Interviewer: Which surface of the target does this binder cover?

Designer: The edge of a strand, the loop after it and a neighbouring helix, on a xylose isomerase-like TIM barrel domain-containing protein from a Verrucomicrobiota bacterium. All structures here are models, and the effects on binding are computed from them, not measured.

Interviewer: The target sequence is: MLDEIAAPHVGYWHDMGHIQIKENLGFLDHAEWLRTIAHRTIGCHMQDVNWPGQDHQPPFLGDMKLEPLTRLLPENCQIVWELSPRLSSEEVIQSRGIWKERFGE

The starting minibinder, 75 residues long, is: RPPAGFELETTIRLRFDDDEDAPNDVTAYVYLRDDGVALVQIVRASGSVRTYARSNLSEQQAIDYAKLLLEEARQ

Backbone model:
């Protein structure tokens, strides 16, 4: 009884890389999924993907059309960058520069 | 969750892939402020959290600092 009454909204965290890999394998349309789940989306694990499945790439330095996909996230979505520690700090800074140019951060 | 005073700042999560994922399951969260303050949280699968802070770091230096802390924690 208490569980039924106290069941709060469960937030969705979107994994940009995992879902892009599913799209690359032909299982879904990434943009359509984002539009469909947007009302539940509270956070995003941000990354880029080199085709077909090399994830944890710095945003904008991989193969994704990342800007239009990112703009489908809700306005108050928390964004956490998912990066490999093997990336050079130079690559990370290059990626962050592009991000600021496109999104104004 | 970002630390107090770091809300709306950039958050970067550094974690090795599964094929490097021996039982050592350690993650670094990097919080970067515009004024040069960097906060790094080292989080273990146990839930243990160690917090490190430095001022006067460039963004690149903050990322390098976090990478070194993560490597130390994996040893």
């Amino acid at each position: 009884m208490l569980d039924e009454i106290a069941a709060p909204h469960v937030g969705y965290w979107h994994d940009m890389g995992h879902i892009q890999i599913k799209e690359n394998l032909g299982f879904l349309d990434h943009a359509e999924w984002l539009r469909t789940i947007a009302h539940r989306t509270i956070g995003c694990h941000m990354q880029d993907v080199n085709w077909p499945g090399q994830d944890h790439q710095p945003p904008f330095l991989g193969d994704m059309k990342l800007e239009p996909l990112t703009r489908l996230l809700p306005e108050n979505c928390q964004i956490v960058w998912e990066l490999s520690p093997r990336l050079s700090s130079e690559e990370v800074i290059q990626s962050r520069g592009i991000w600021k140019e496109r999104f104004g951060e | 969750r970002p630390p107090a005073g770091f809300e709306l700042e950039t958050t970067i999560r550094l974690r090795f892939d599964d094929d490097e994922d021996a039982p050592n399951d350690v993650t670094a969260y990097v919080y970067l402020r515009d004024d040069g303050v960097a906060l790094v949280q080292i989080v273990r699968a146990s839930g243990s959290v160690r917090t490190y802070a430095r001022s006067n770091l460039s963004e690149q230096q903050a990322i390098d600092y976090a990478k070194l802390l993560l490597e130390e924690a994996r040893q």

How do they meet?

Designer: The binder's first strand pairs with the backbone of target Trp81 and Leu83, while its helix lies against target Ser89, Val92, Ile93 and Arg96. Every change is to the binder, and each variant is compared with the reference, the best design so far.

Interviewer: What do isoleucine 12 to methionine and aspartate 64 to threonine do to the strength of the complex?

Designer: They are predicted to weaken it. Ile12 rests against target Trp81 and Leu83, and Asp64 hydrogen-bonds to target Ser89. The variant cannot be placed reliably, and either change could be responsible.

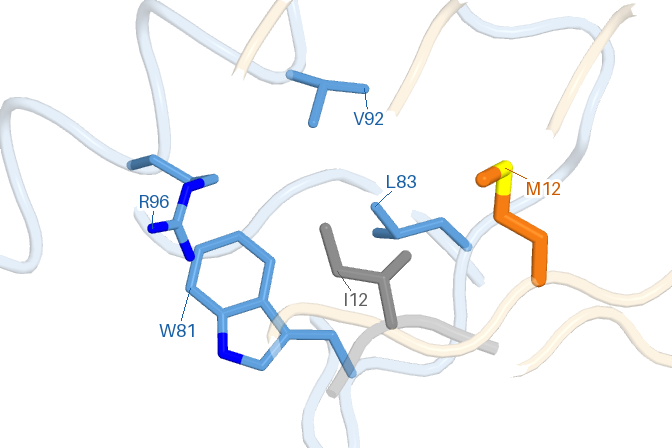
Isoleucine 12 to methionine, overlaid on the earlier pose near target Trp81, Leu83, Val92 and Arg96, with the old side chain gray, the new orange and target residues blue. Each close-up shows one of several predicted models, with close polar atoms joined by dashes; the text follows the consensus of the predictions, so the two can differ.

Interviewer: Tighter or looser binding after leucine 70 to histidine?

Designer: Looser, by prediction. Leu70 touches target Pro85. The new arrangement is uncertain, but polar histidine probably suits that nonpolar ring less well.

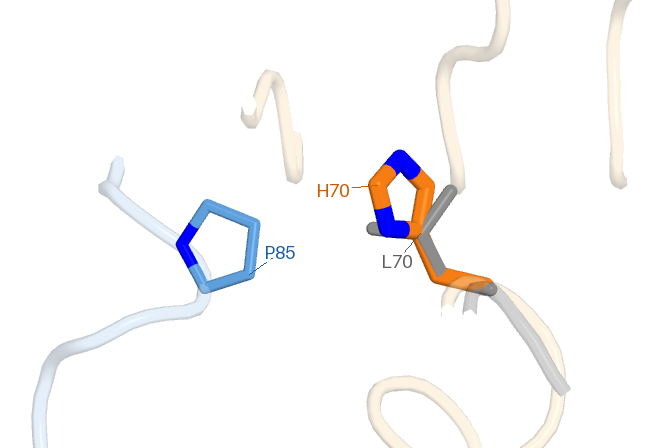
Leucine 70 to histidine, beside target Pro85.

Interviewer: Is the variant with glutamate 20 to aspartate and threonine 27 to serine the better binder?

Designer: No, predicted comparable. Neither position holds a steady contact before or after. Binder Thr10 loses its hold on target Arg96, at no evident cost.

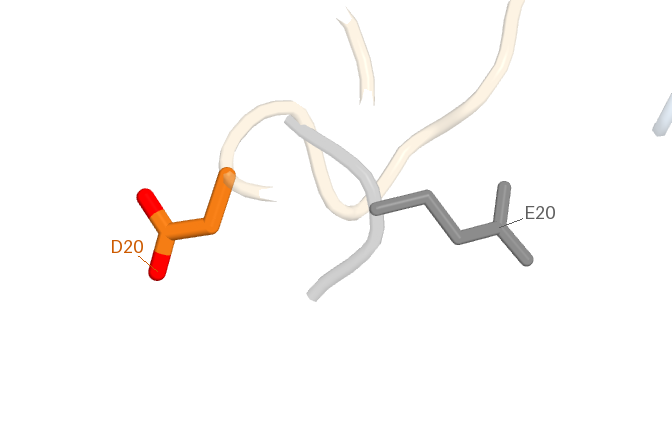
Glutamate 20 to aspartate, with the old binder overlaid on the new pose and no target residue close enough to draw.

Interviewer: Is the binder worse than the reference after proline 2 to tyrosine and glutamate 59 to glutamine?

Designer: Yes, it is expected to bind worse. Pro2 only grazes target Gln78, whereas Glu59 forms a salt bridge with target Arg96. Losing that charge is a plausible cause, though the changes come together and yield no dependable structure.

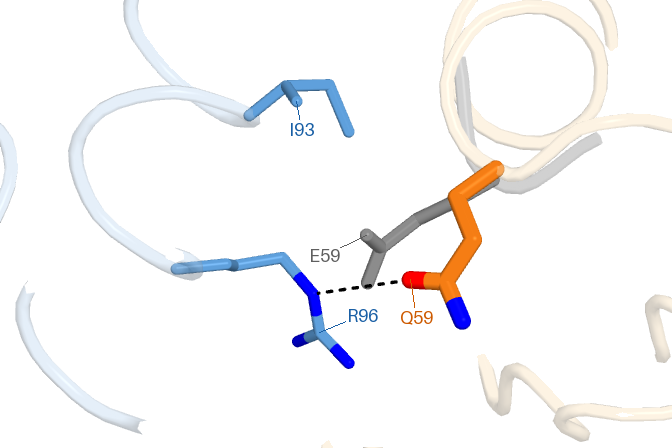
Glutamate 59 to glutamine, beside target Ile93 and Arg96.

Interviewer: What do arginine 13 to lysine and glutamate 20 to arginine do to affinity?

Designer: They leave predicted affinity about where it is. Lysine keeps arginine's salt bridge to target Glu82 and its backbone bonds to target Trp81 and Leu83. Position 20 has no lasting contact either way.

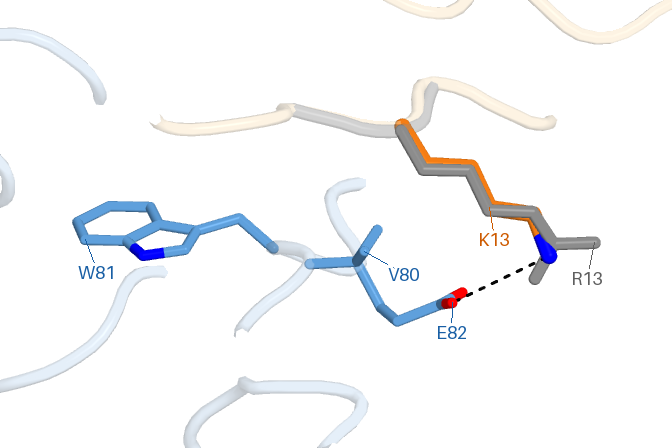
Arginine 13 to lysine, beside target Val80, Trp81 and Glu82.

Interviewer: How do serine 46 to aspartate, alanine 53 to aspartate and leucine 68 to alanine affect the complex?

Designer: They strengthen it in the prediction, and this becomes the reference. The contacts don't explain why. None of the three engages the target steadily, and the binder even loses contacts from Asp17 to target His56 and from Glu59 to target Ile93.

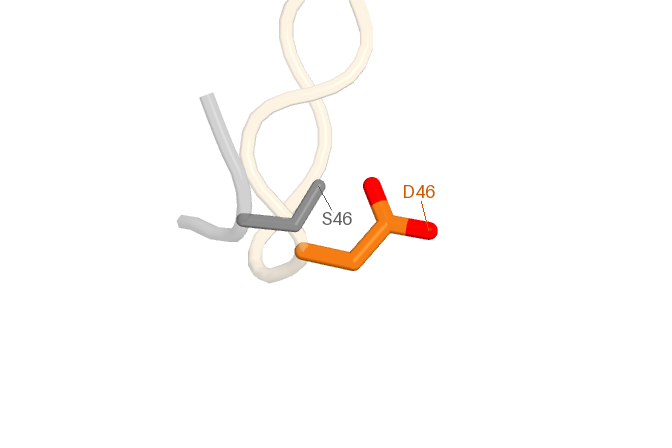
Serine 46 to aspartate, with no target residue close enough to draw.

Interviewer: Tighter or looser after isoleucine 12 to valine, glutamate 20 to glutamine and aspartate 21 to glutamate?

Designer: Much looser, as computed, with no trustworthy placement. In this reference Glu20 forms a salt bridge with target Arg86, which Asp21 just brushes. Glutamine removes Glu20's charge, and valine offers target Trp81 and Leu83 less nonpolar surface. Both may contribute.

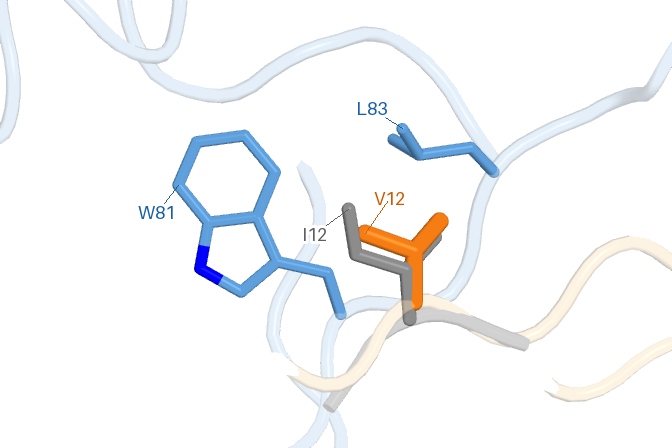
Isoleucine 12 to valine, beside target Trp81 and Leu83.

Interviewer: Is the alanine 4 to glycine variant the better binder?

Designer: No, predicted worse. Ala4 has no stable contact and the variant's position is unresolved, so contacts offer no explanation. Glycine might make the loop too flexible.

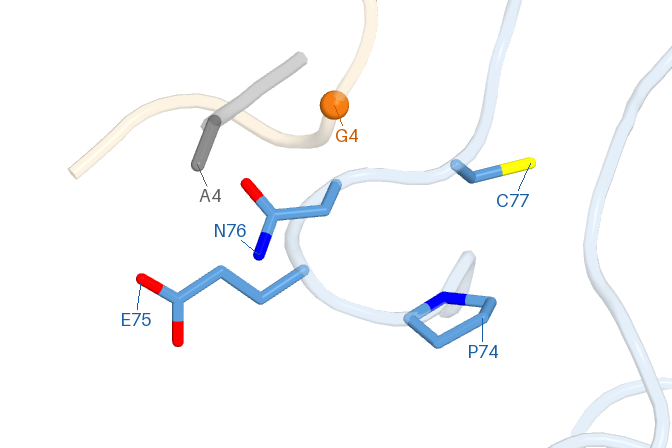
Alanine 4 to glycine, near target Pro74, Glu75, Asn76 and Cys77.

Interviewer: Is binding worse after aspartate 18 to arginine, glutamate 20 to glutamine and aspartate 64 to phenylalanine?

Designer: Yes, predicted far worse. Asp18 has no regular partner, but Glu20 pairs with target Arg86 and Asp64 bonds to target Ser89. No reliable structure emerges, so I can only infer that losing the charge and replacing a hydrogen-bonding group with a bulky ring may hurt.

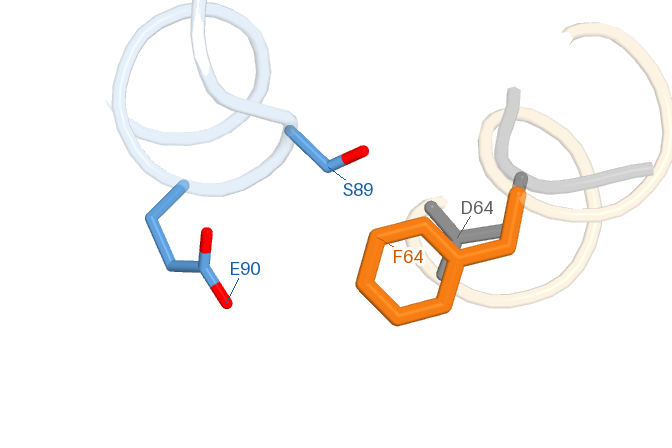
Aspartate 64 to phenylalanine, beside target Ser89 and Glu90.

Interviewer: What happens to affinity with glycine 5 to alanine and alanine 22 to aspartate?

Designer: Predicted affinity rises, and both changes enter the reference. Neither loop position contacts the target consistently. Elsewhere, binder Leu32 meets target Arg96, while binder Arg15 loses its backbone bond to target Leu83. The benefit may be indirect.

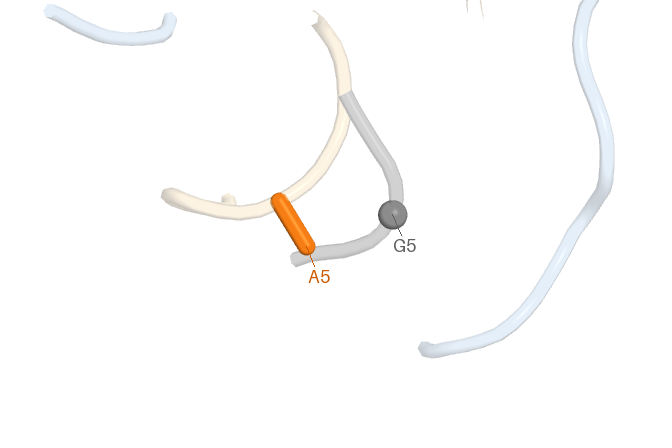
Glycine 5 to alanine, with the old binder overlaid on the new pose and no target residue close enough to draw.

Interviewer: What do proline 2 to tryptophan, glutamate 9 to methionine and arginine 13 to tryptophan do to the complex?

Designer: They weaken it in the model. Binder Trp2 gains contact with target Ile79, and position 9 stays unengaged. Binder Trp13 keeps the backbone pairing and lies against target His45, Val80 and Glu82, but the salt bridge to Glu82 is gone, and binder Leu14 leaves target Leu83. The added bulk may not repay those losses.

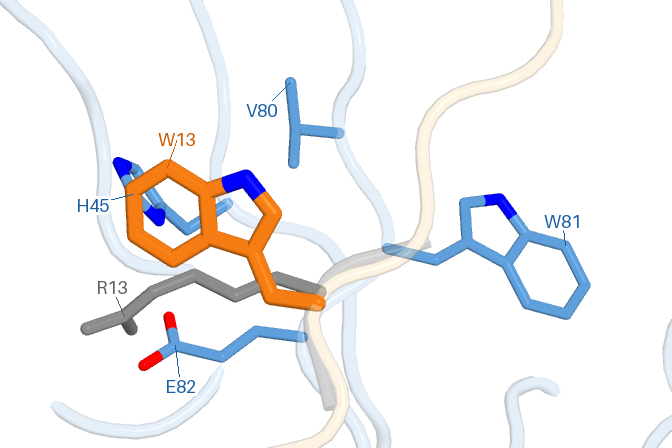
Arginine 13 to tryptophan, beside target His45, Val80, Trp81 and Glu82.

Interviewer: Tighter or looser after glutamate 59 to alanine?

Designer: Far looser, by prediction. Here Glu59 forms salt bridges with target Arg96 and Lys100. The variant has no credible placement, but this lone change suggests that glutamate's charge and reach matter, consistent with the earlier glutamine variant.

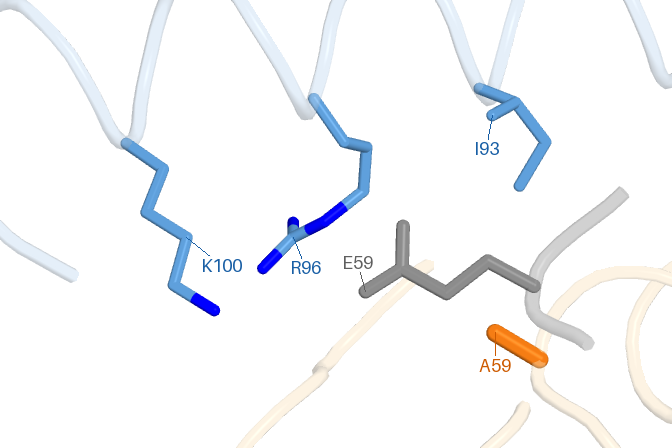
Glutamate 59 to alanine, beside target Ile93, Arg96 and Lys100.

Interviewer: Does glutamine 60 to valine with isoleucine 63 to leucine make the better binder?

Designer: Yes, predicted better, and it becomes the reference. Val60 trades a hydrogen bond to target Ser89 for close contact with Ser89 and Glu90, still touching Ile93. Leu63 meets target Ser89, Val92 and Ile93, as isoleucine does. Nonpolar packing may suit this helix face, though neither change is isolated.

Elsewhere, binder Asp34 gains salt bridges to target Arg96 and Lys100, and binder Leu8 gains a backbone hydrogen bond with Arg96. Binder Glu59 and Lys67 lose links to target Lys100 and Pro85, respectively.

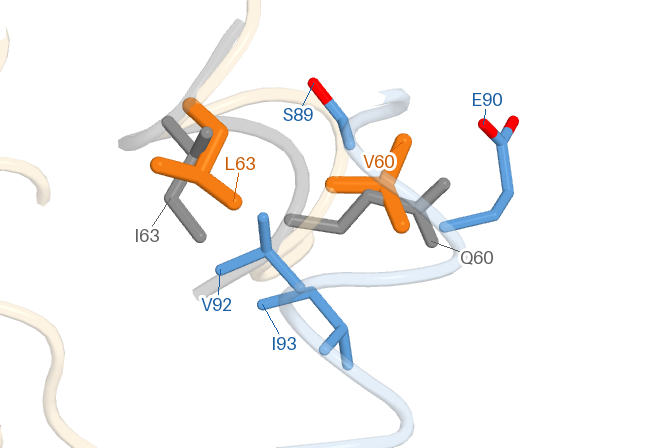
Glutamine 60 to valine and isoleucine 63 to leucine, beside target Ser89, Glu90, Val92 and Ile93.

Interviewer: Is the binder worse after proline 2 to arginine?

Designer: No, it is expected to bind about the same, so the reference stands. Arginine reaches target Phe103 where proline has no steady partner, but that apparently adds little.

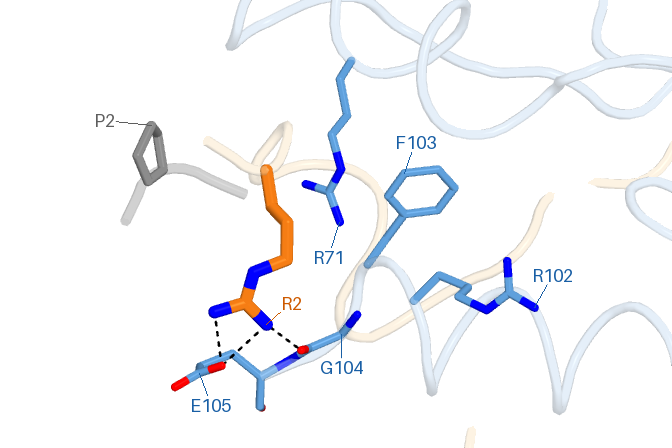
Proline 2 to arginine, with the old binder overlaid on the new pose, near target Arg71, Arg102 and Phe103.

Interviewer: What do leucine 8 to methionine, arginine 13 to lysine and aspartate 34 to valine do to affinity?

Designer: They reduce predicted affinity. Positions 8 and 34 both let go of target Arg96 and Lys100, and binder Thr10 no longer rests against Arg96, although binder Glu59 regains Lys100. Lys13 preserves arginine's contacts and is tolerated in the earlier variant, which points toward the other two changes.

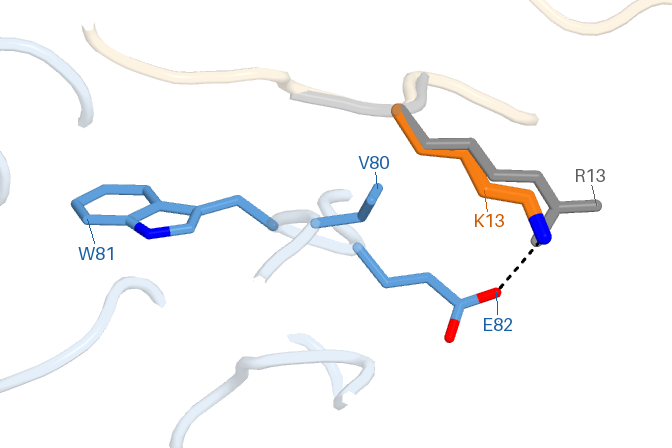
Arginine 13 to lysine, beside target Val80, Trp81 and Glu82.

Interviewer: How strong is the complex after glutamate 7 to methionine, threonine 10 to tyrosine and arginine 15 to leucine?

Designer: Much weaker, as computed, despite new contacts. Positions 7 and 15 only skim the target beforehand; now Met7 touches target Phe103, and Leu15 meets target Glu82 and bonds to Leu83's backbone. Tyr10 keeps threonine's partners, target Trp81 and Arg96, and adds Ile79 and Trp99. However, binder Ile12 loses target Trp81, and binder Leu8 and Leu32 lose their links to Arg96. Perhaps the large ring displaces its neighbours.

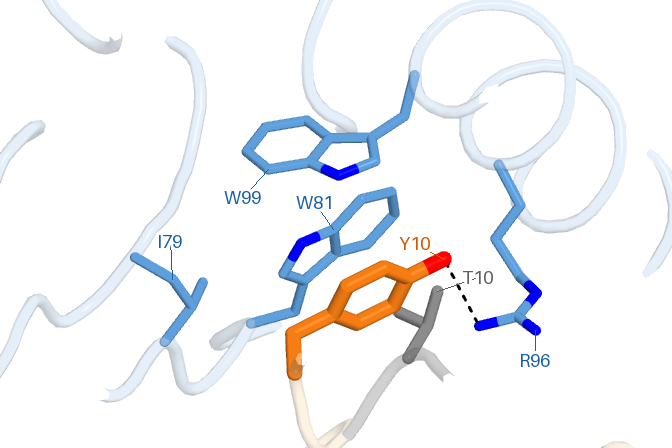
Threonine 10 to tyrosine, beside target Ile79, Trp81, Arg96 and Trp99.

Interviewer: Tighter or looser after threonine 11 to isoleucine and arginine 13 to proline?

Designer: Far looser in the prediction, with no convincing bound structure. Both original residues pair with the target strand's backbone. Proline lacks the amide hydrogen for that pairing and the charge for target Glu82, so it is the likelier cause.

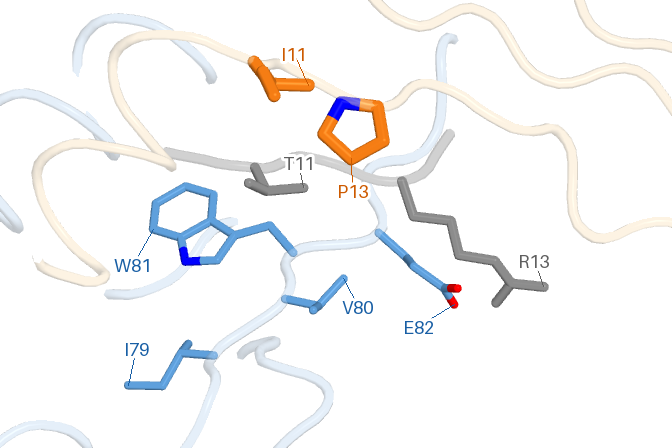
Arginine 13 to proline and threonine 11 to isoleucine, beside target Ile79, Val80, Trp81 and Glu82.

Interviewer: Is the arginine 54 to alanine variant the better binder?

Designer: Yes, predicted better, and the change is kept. Neither side chain has a persistent target contact. Binder Arg1 gains a salt bridge to target Glu75, but how that follows is unclear.

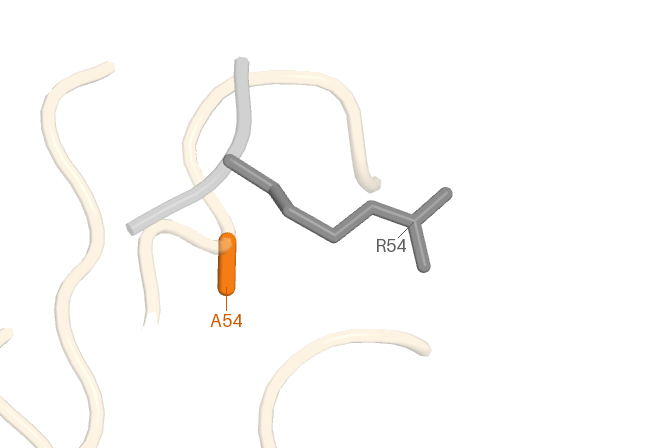
Arginine 54 to alanine, with no target residue close enough to draw.

Interviewer: Which design is best overall?

Designer: That one, predicted to bind far better than the start. It carries Ala5, Asp22, Asp46, Asp53, Ala54, Val60, Leu63 and Ala68, and reads: RPPAAFELETTIRLRFDDDEDDPNDVTAYVYLRDDGVALVQIVRADGSVRTYDASNLSEVQALDYAKALLEEARQ

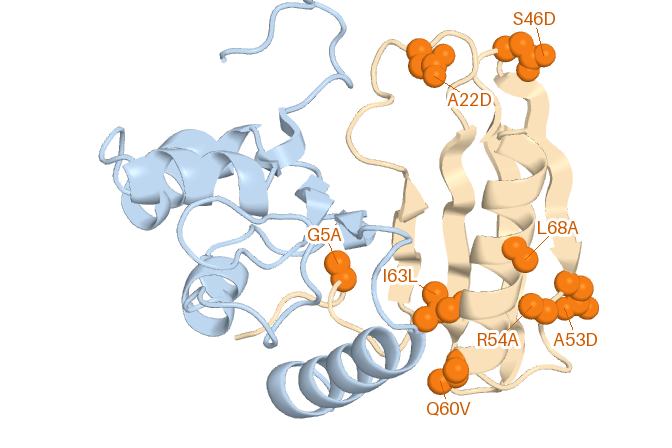
The final complex, with the target pale blue, the binder pale orange and side chains that differ from the start as orange spheres.

Interviewer: What does this target want from a binder?

Designer: The predictions favor an intact binder strand from Thr10 to Leu14, with isoleucine at 12 against target Trp81 and Leu83, and arginine or lysine at 13 facing target Glu82. They favor acidic residues facing target Arg96 and Lys100, most clearly binder Glu59 and probably Asp34.

On the binder helix, they favor valine and leucine together at 60 and 63 against target Ile93, leucine at 70 against target Pro85, and possibly aspartate at 64 for target Ser89. Changes outside the interface can also matter, in either direction. The predictions argue against neutralizing Glu59, histidine at 70 and glycine at 4 and, with less certainty because those changes come in groups, against proline or large aromatic rings in the pairing strand.